Biochemist: The target is the RNA 2',3'-cyclic phosphodiesterase of Aquifex aeolicus, and the binder is a nanobody.

Target sequence: MKVVRAFVGFFTSKSINEVAERIKKEVDLKIMGKWVEPQNVHMTLQFLGDITEAQAIEVIKNLQEISKKNIPFRIKYKGLGVFPDVKRPRVLWIGVSEGANKLTNLAKEVARLNAKKGIIPKNSKNFVPHVTICRIKSYDRKTLNELLRKYRTVEFGEDEVNKIALISSTLTSVGPIYTVVEEFYLGG

Starting nanobody: QLQLVESGGGLVQAGGSLRLSCTASGSTLSMGWFRQGPGKEREFVAYISANGFVTYYADSVKGRFTISRDNAKNTLYLQMNSLKSEDTAVYYCAARSLGSNDFNVWGKGTRVTVSS

Predicted starting complex, target first:
Amino acid sequence: MKVVRAFVGFFTSKSINEVAERIKKEVDLKIMGKWVEPQNVHMTLQFLGDITEAQAIEVIKNLQEISKKNIPFRIKYKGLGVFPDVKRPRVLWIGVSEGANKLTNLAKEVARLNAKKGIIPKNSKNFVPHVTICRIKSYDRKTLNELLRKYRTVEFGEDEVNKIALISSTLTSVGPIYTVVEEFYLGG
Amino acid sequence: QLQLVESGGGLVQAGGSLRLSCTASGSTLSMGWFRQGPGKEREFVAYISANGFVTYYADSVKGRFTISRDNAKNTLYLQMNSLKSEDTAVYYCAARSLGSNDFNVWGKGTRVTVSS
């Protein structure tokens, strides 16, 4: 049975896509890892893991229904953070200020409809709106702490959330390739 | 304006095969095949997602028909095997244009006639 590694989300606009490269240059090898390429910068609403073709069809139907019940909204990107915490930073990310509640509600709706179809991925709790810019492998603690402090209140740009998509990922030797399986426009 | 042009229809004996093609004038989201038999309403035949990874079929054609697409050529295909007289119809290519949530672009159709 064919499976695909997928998530529900959207790609970010150009206003934020180059932030990872800017921050990478600023830290000058003092934070090392897999920095996200501009074409791969995205917002995840729900990571699905490996799903079957039958499950993907149900997710697609759910996204179409969600698109009818939601209108486009603005979000503003603000601040840097890490997961899981500053003592063991594994993921460096950009946060959301304006529109964070709307993103959270959208993610909850996606998860609720998928759960009704038996699609319940592991670690599906505690949604925090964020855009990953680096998957950290090594870091200088002083540099990381200074970076987080410097950018705590910095606004990086904004986006209009006007569509949601099922996106597949394929790991290659040069990193992930993300492909839109299907997408729907909000308010449509 | 997105346009769809079907080809590959014709006359074939029952049990035979045909391959339909549909060329789009530009990029599309998901695509599908529909058909309309004599005196019948148009019915769904097959669906394929924008990137080609997800397909599904009407029960009447499952196991006999295969939908595929080549996005580099903006072309949709329908391989039809084990054809039956009930498959006689005009076959239509349909697509979701960019920005649409519905199949909103349709070809003019290509006729398939299955003789006994």

Where does the nanobody sit?

Structural biologist: Along a target strand running from T179 to Y185, and against a helix carrying E53, I57 and Q64. Numbering is sequential along each chain, with no antibody scheme. All structures and binding effects here are computed rather than measured.

Biochemist: Call the best design so far the parent, and compare each mutant with it. What does N101W do?

Structural biologist: N101, in the nanobody's CDR3 loop, lies against target F184 and Y185 and hydrogen-bonds to the Y185 backbone, while its own backbone bonds to Q64. The mutant is probably a poorer predicted binder, so the parent stays. Tryptophan keeps those bonds and reaches target S67, K68 and G187, but stops packing against Y185, and nanobody G99 loses its bond to that residue. The bulky ring may displace the loop.

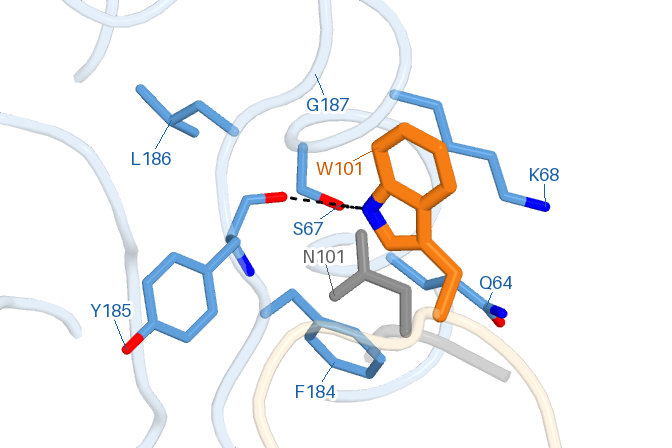
N101W near target Q64, S67, F184 and Y185, with the old side chain gray, the new one orange and target residues blue. The close-ups each come from a single predicted structure, whose polar contacts are dashed; the description keeps to bonds found in a majority of the models.

Biochemist: What about S30N/A50R/V54I/N101Q?

Structural biologist: Besides N101, this changes S30 in CDR1, which hydrogen-bonds to target E182, and two CDR2 residues: A50 pairs backbones with target V181, and V54 rests on target I57, I60 and V181. The result is a poorer predicted binder and is dropped. R50 gains a salt bridge to target E183, but N30 loses the side-chain bond to E182, I54 leaves I60, and Q101 leaves the F184 and Y185 rings. No single change can be blamed.

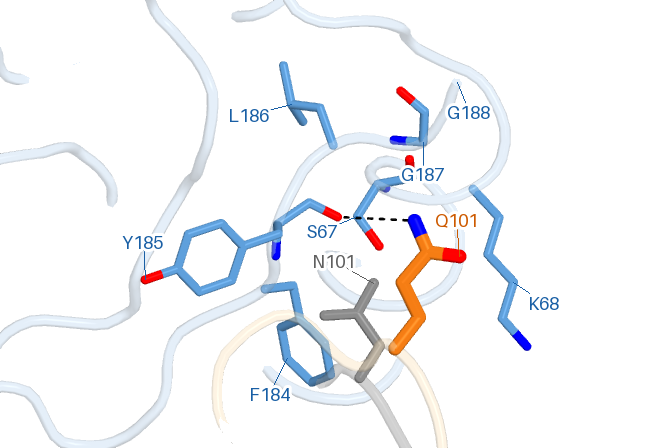
N101Q beside target S67, K68, F184 and Y185.

Biochemist: And L98F?

Structural biologist: L98, in CDR3, only grazes target Y185. This mutant is a better predicted binder and becomes the parent. Phenylalanine just brushes target E183 and Y185, so the contacts don't explain the gain; perhaps the ring steadies the loop.

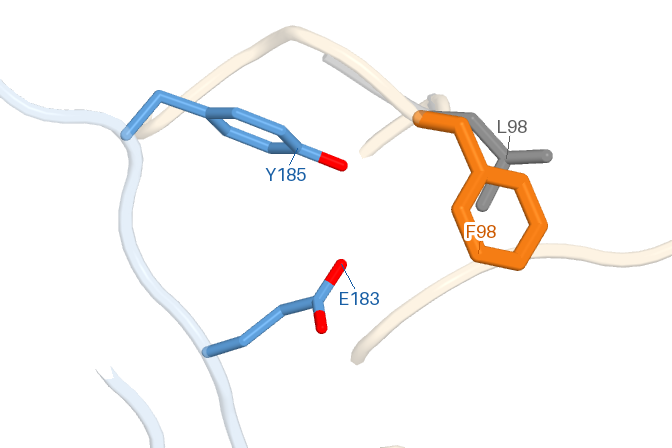
L98F with target E183 and Y185.

Biochemist: How does N51I fare?

Structural biologist: In this parent, CDR2's N51 hydrogen-bonds to target T179 and lies against V180 and V181. Isoleucine makes a far poorer predicted binder, so N51 stays. The new side chain touches target T179 and V181 but cannot hydrogen-bond, and its branched shape may fit badly beside the strand.

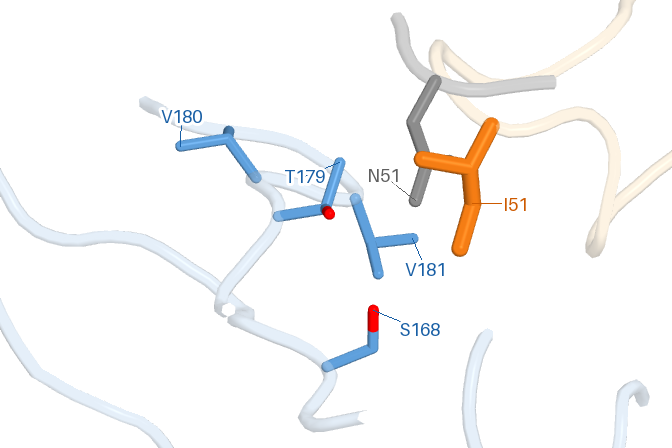
N51I among target S168, T179, V180 and V181.

Biochemist: What happens with S30N/A50R/S100F/N101G?

Structural biologist: S30 and A50 hold target E182 and V181, S100 skims Y185, and N101 engages Q64, S67, F184 and Y185. The mutant is a far poorer predicted binder and is discarded. Its placement on the target is too uncertain to read contacts from or to single out a cause.

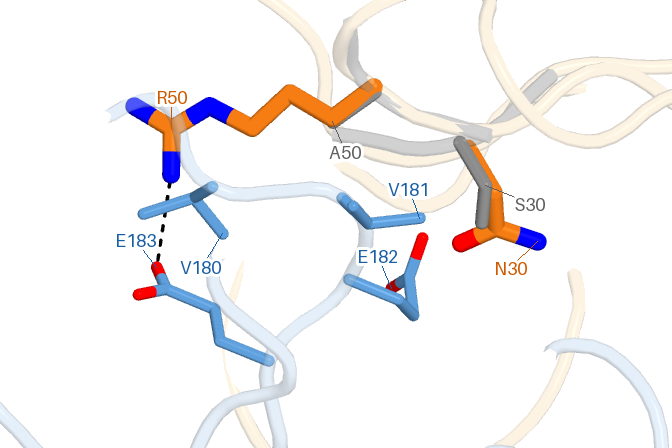
A50R and S30N beside target V180, V181, E182 and E183.

Biochemist: What about N51S?

Structural biologist: It replaces the asparagine that meets target T179, V180 and V181. Predicted binding is about the same, and the parent stays. Serine rests on target V181 and pairs backbones with it, while nanobody S49 gains a bond to that backbone too. The bond to target T179 thus seems dispensable, and isoleucine's trouble may have been its shape or greasiness.

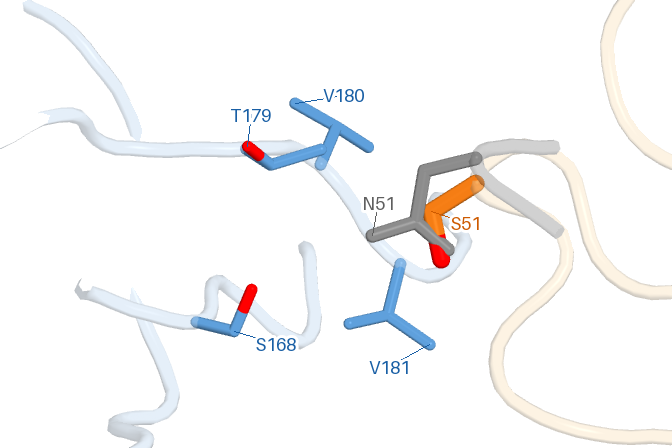
N51S among target S168, T179, V180 and V181.

Biochemist: And T55H?

Structural biologist: T55, in CDR2, hydrogen-bonds to target E53 through both backbone and side chain. The mutant is neither a better nor a poorer predicted binder, so threonine remains. Histidine makes both kinds of bond, which probably explains the tie.

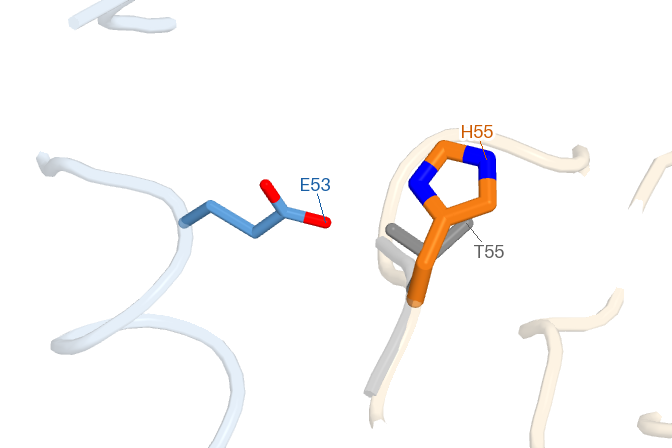
T55H facing target E53.

Biochemist: What does S30N do alone?

Structural biologist: It removes the hydroxyl that bonds to target E182. That gives a far poorer predicted binder, and S30 is kept. Asparagine presses against the glutamate without bonding, and nanobody R96 and Y56 lose their packing on target F184 and I57, respectively. The longer side chain may crowd a spot sized for serine.

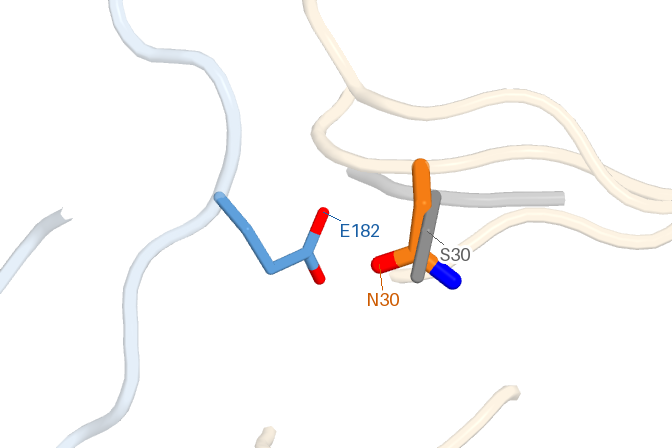
S30N facing target E182.

Biochemist: How about L29N/N51L/T55Y/N101I?

Structural biologist: L29 leans on target E183, while N51, T55 and N101 have hydrogen bonds to target T179, E53 and Y185, respectively. This is a far poorer predicted binder, and it is set aside. No reliable binding arrangement emerges. Replacing several small polar groups with greasier ones is a plausible cause, though their effects can't be separated.

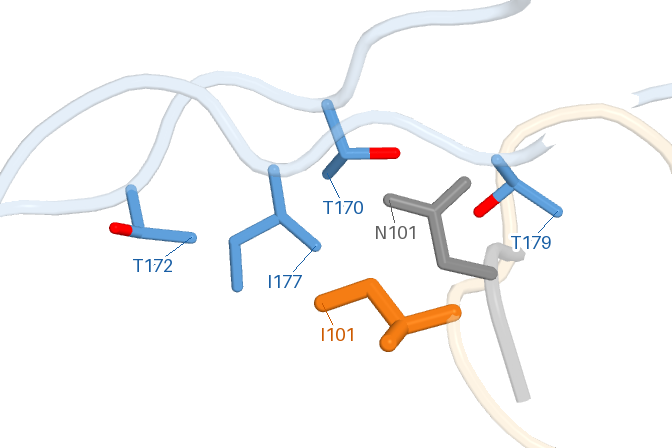
N101I, with the old binder laid onto the new pose, near target T170, T172, I177 and T179.

Biochemist: And L29G/G52A/R96K/F103Y?

Structural biologist: L29 touches target E183. R96, in CDR3, forms a salt bridge with target E182, bonds to the E183 backbone and lies on F184. Nanobody G52 and F103 have no lasting target contact. Together the changes give a slightly better predicted binder, and all are carried forward. Lysine keeps only the salt bridge, and the other new residues make no consistent contact. Nanobody N51 gains bonds to target S168 and the V180 backbone, while N101 loses those to Q64 and S67. The interface may have settled differently, but no one change earns the credit.

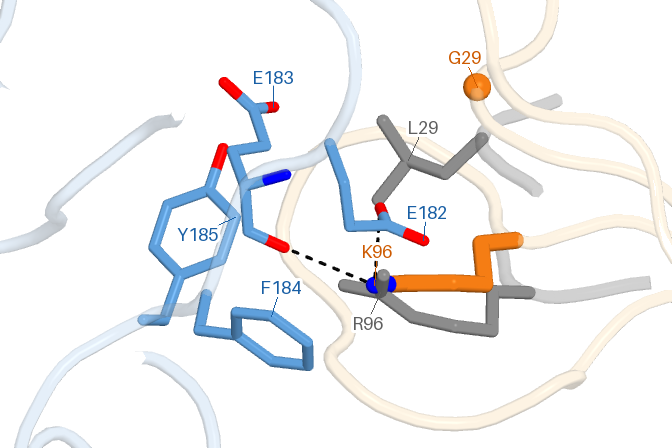
R96K and L29G beside target E182, E183, F184 and Y185.

Biochemist: What does N104D do?

Structural biologist: N104, late in CDR3, makes no persistent contact with the target. With aspartate the design is a better predicted binder and takes over as parent. D104 doesn't engage the target either, though elsewhere nanobody Y47, F53 and V54 gain packing on target I57, S168 and A56, and F53 gives up other contacts. The effect is presumably indirect, through charge or loop shape.

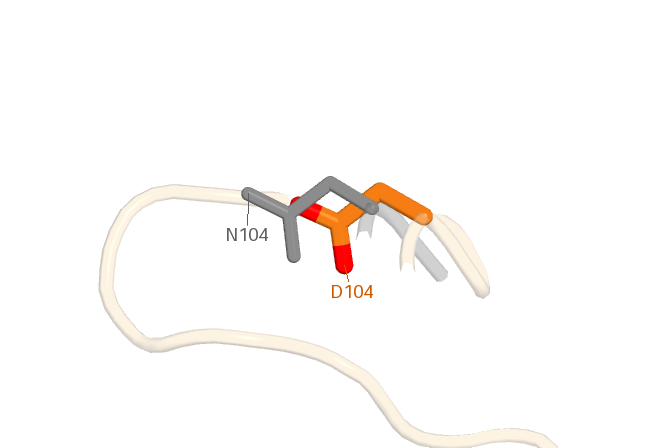
N104D, with no target residue close enough to draw.

Biochemist: And S100I?

Structural biologist: S100 has only a glancing contact with target Y185. Predicted binding is essentially unchanged, so serine stays. Isoleucine is just as peripheral, and probably finds little surface to bury.

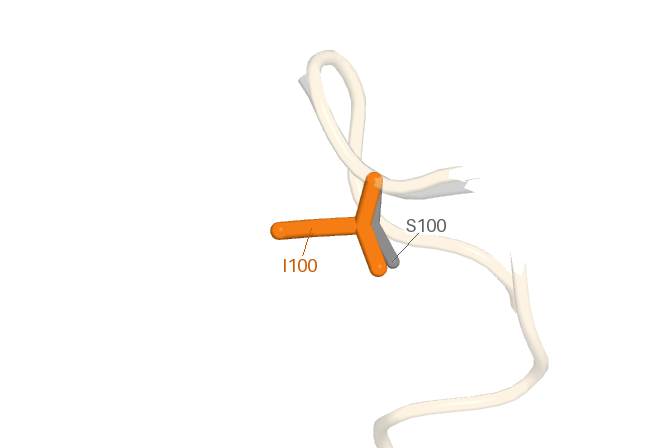
S100I, with no target residue within drawing range.

Biochemist: What about F98G?

Structural biologist: F98 lightly touches target E183 and Y185. The mutant is a far poorer predicted binder, and phenylalanine is retained. Glycine has no stable contact, and nanobody N51 loses its hold on target V180. With phenylalanine ahead of both leucine and glycine, I infer that bulk here supports the loop's shape, which flexible glycine cannot do.

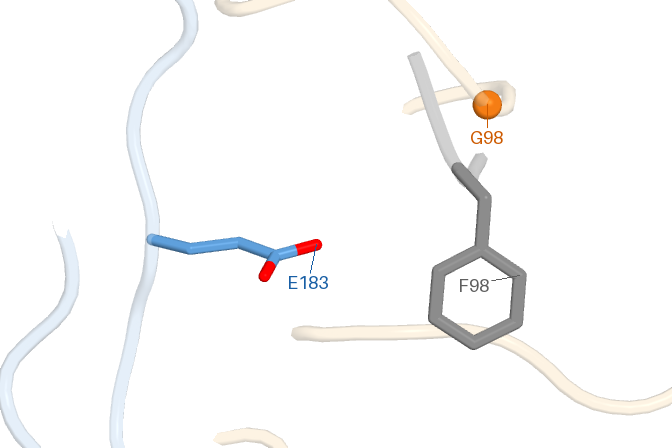
F98G near target E183.

Biochemist: How does the reversion A52G come out?

Structural biologist: A52, in CDR2, hardly reaches target K2. The mutant is an equivalent predicted binder, and the parent stands. Glycine makes the same faint contact, suggesting that alanine contributed little to the group of changes it arrived with.

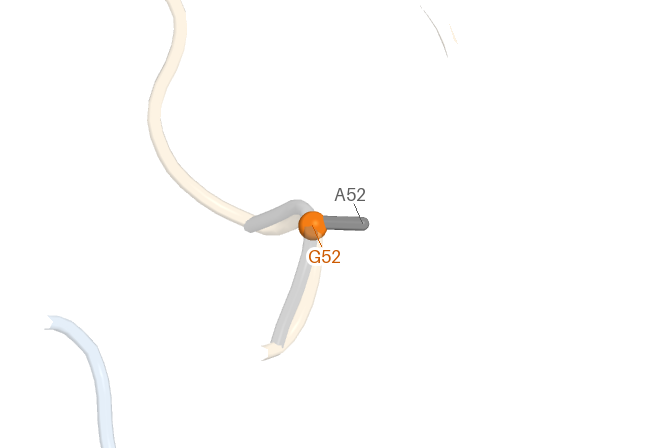
A52G, with no target residue near enough to show.

Biochemist: And N101G by itself?

Structural biologist: N101 still sits against target F184 and Y185 and bonds to the Y185 backbone. Without its side chain, the design is a far poorer predicted binder and is rejected. Glycine merely grazes target Q64 and F184, and nanobody N51 loses its bonds to target S168 and T179. Asparagine probably anchors CDR3 in a way that helps position the rest.

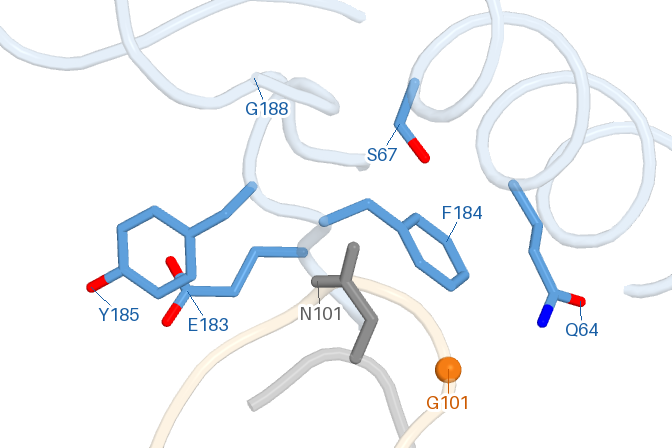
N101G near target Q64, S67, F184 and Y185.

Biochemist: What does S30N do in the current parent?

Structural biologist: Serine is still bonded to target E182. Once more the mutant is a far poorer predicted binder, so S30 stays. This time asparagine does bond to target E182, and to the V181 backbone, but nanobody A50 loses its backbone pairing with V181. Since asparagine fares badly with or without the bond, size looks the likelier problem.

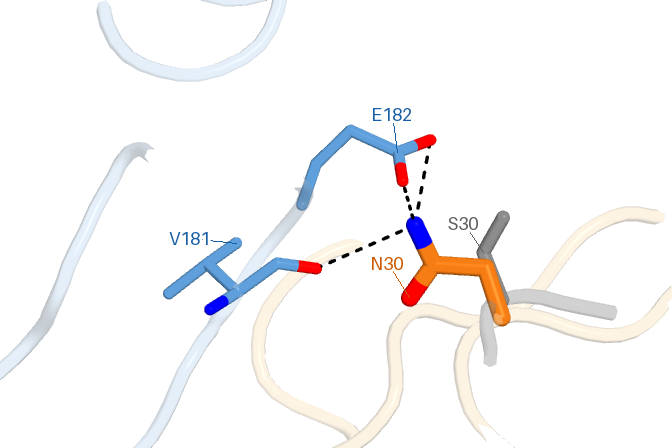
S30N beside target V181 and E182.

Biochemist: And T55K?

Structural biologist: T55 holds target E53 by backbone and side chain. Lysine yields a poorer predicted binder and isn't kept. Only the backbone bond survives, and no salt bridge forms despite the opposite charges. Threonine and histidine seem to place a donor where the longer, floppier lysine doesn't.

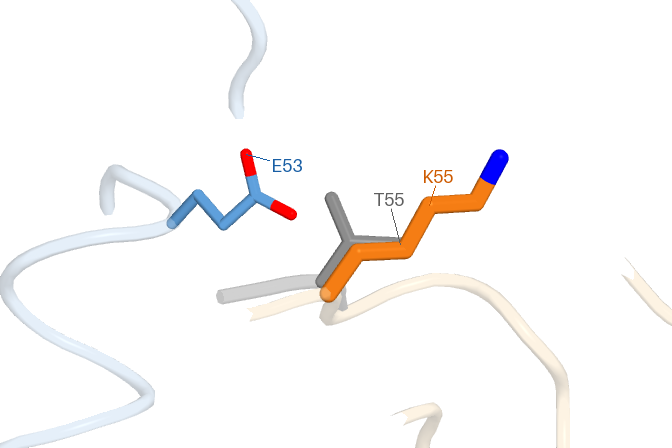
T55K facing target E53.

Biochemist: Which design is best overall?

Structural biologist: The one carrying L29G/G52A/R96K/L98F/F103Y/N104D. It is a far better predicted binder than the starting nanobody, and its interface is modelled with confidence.

Final sequence: QLQLVESGGGLVQAGGSLRLSCTASGSTGSMGWFRQGPGKEREFVAYISANAFVTYYADSVKGRFTISRDNAKNTLYLQMNSLKSEDTAVYYCAAKSFGSNDYDVWGKGTRVTVSS

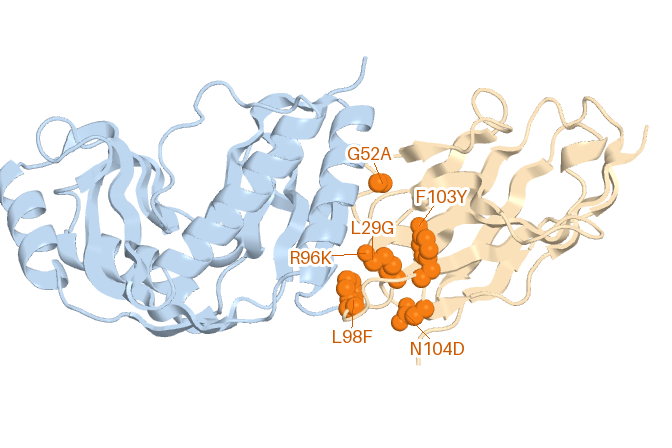
The final complex, with the target pale blue, the binder pale orange and side chains that differ from the start as orange spheres.

Biochemist: So what does this target want from a binder?

Structural biologist: The predictions favor a close polar fit along the target strand. Nanobody A50 and N51 pair backbones with target V181 and V180, and position 51 suits asparagine or serine. Target E182 takes a small hydroxyl from S30 and a positive charge from position 96, while N101 meets target F184 and Y185. On the helix, nanobody Y47, V54 and Y56 cover target I57 with hydrophobic surface, and threonine or histidine at 55 bonds to target E53.

They also favor phenylalanine at nanobody position 98 and aspartate at 104, so residues with little or no target contact deserve attention. They disfavor asparagine at 30, isoleucine at 51, lysine at 55, glycine at 98 or 101, and probably tryptophan at 101.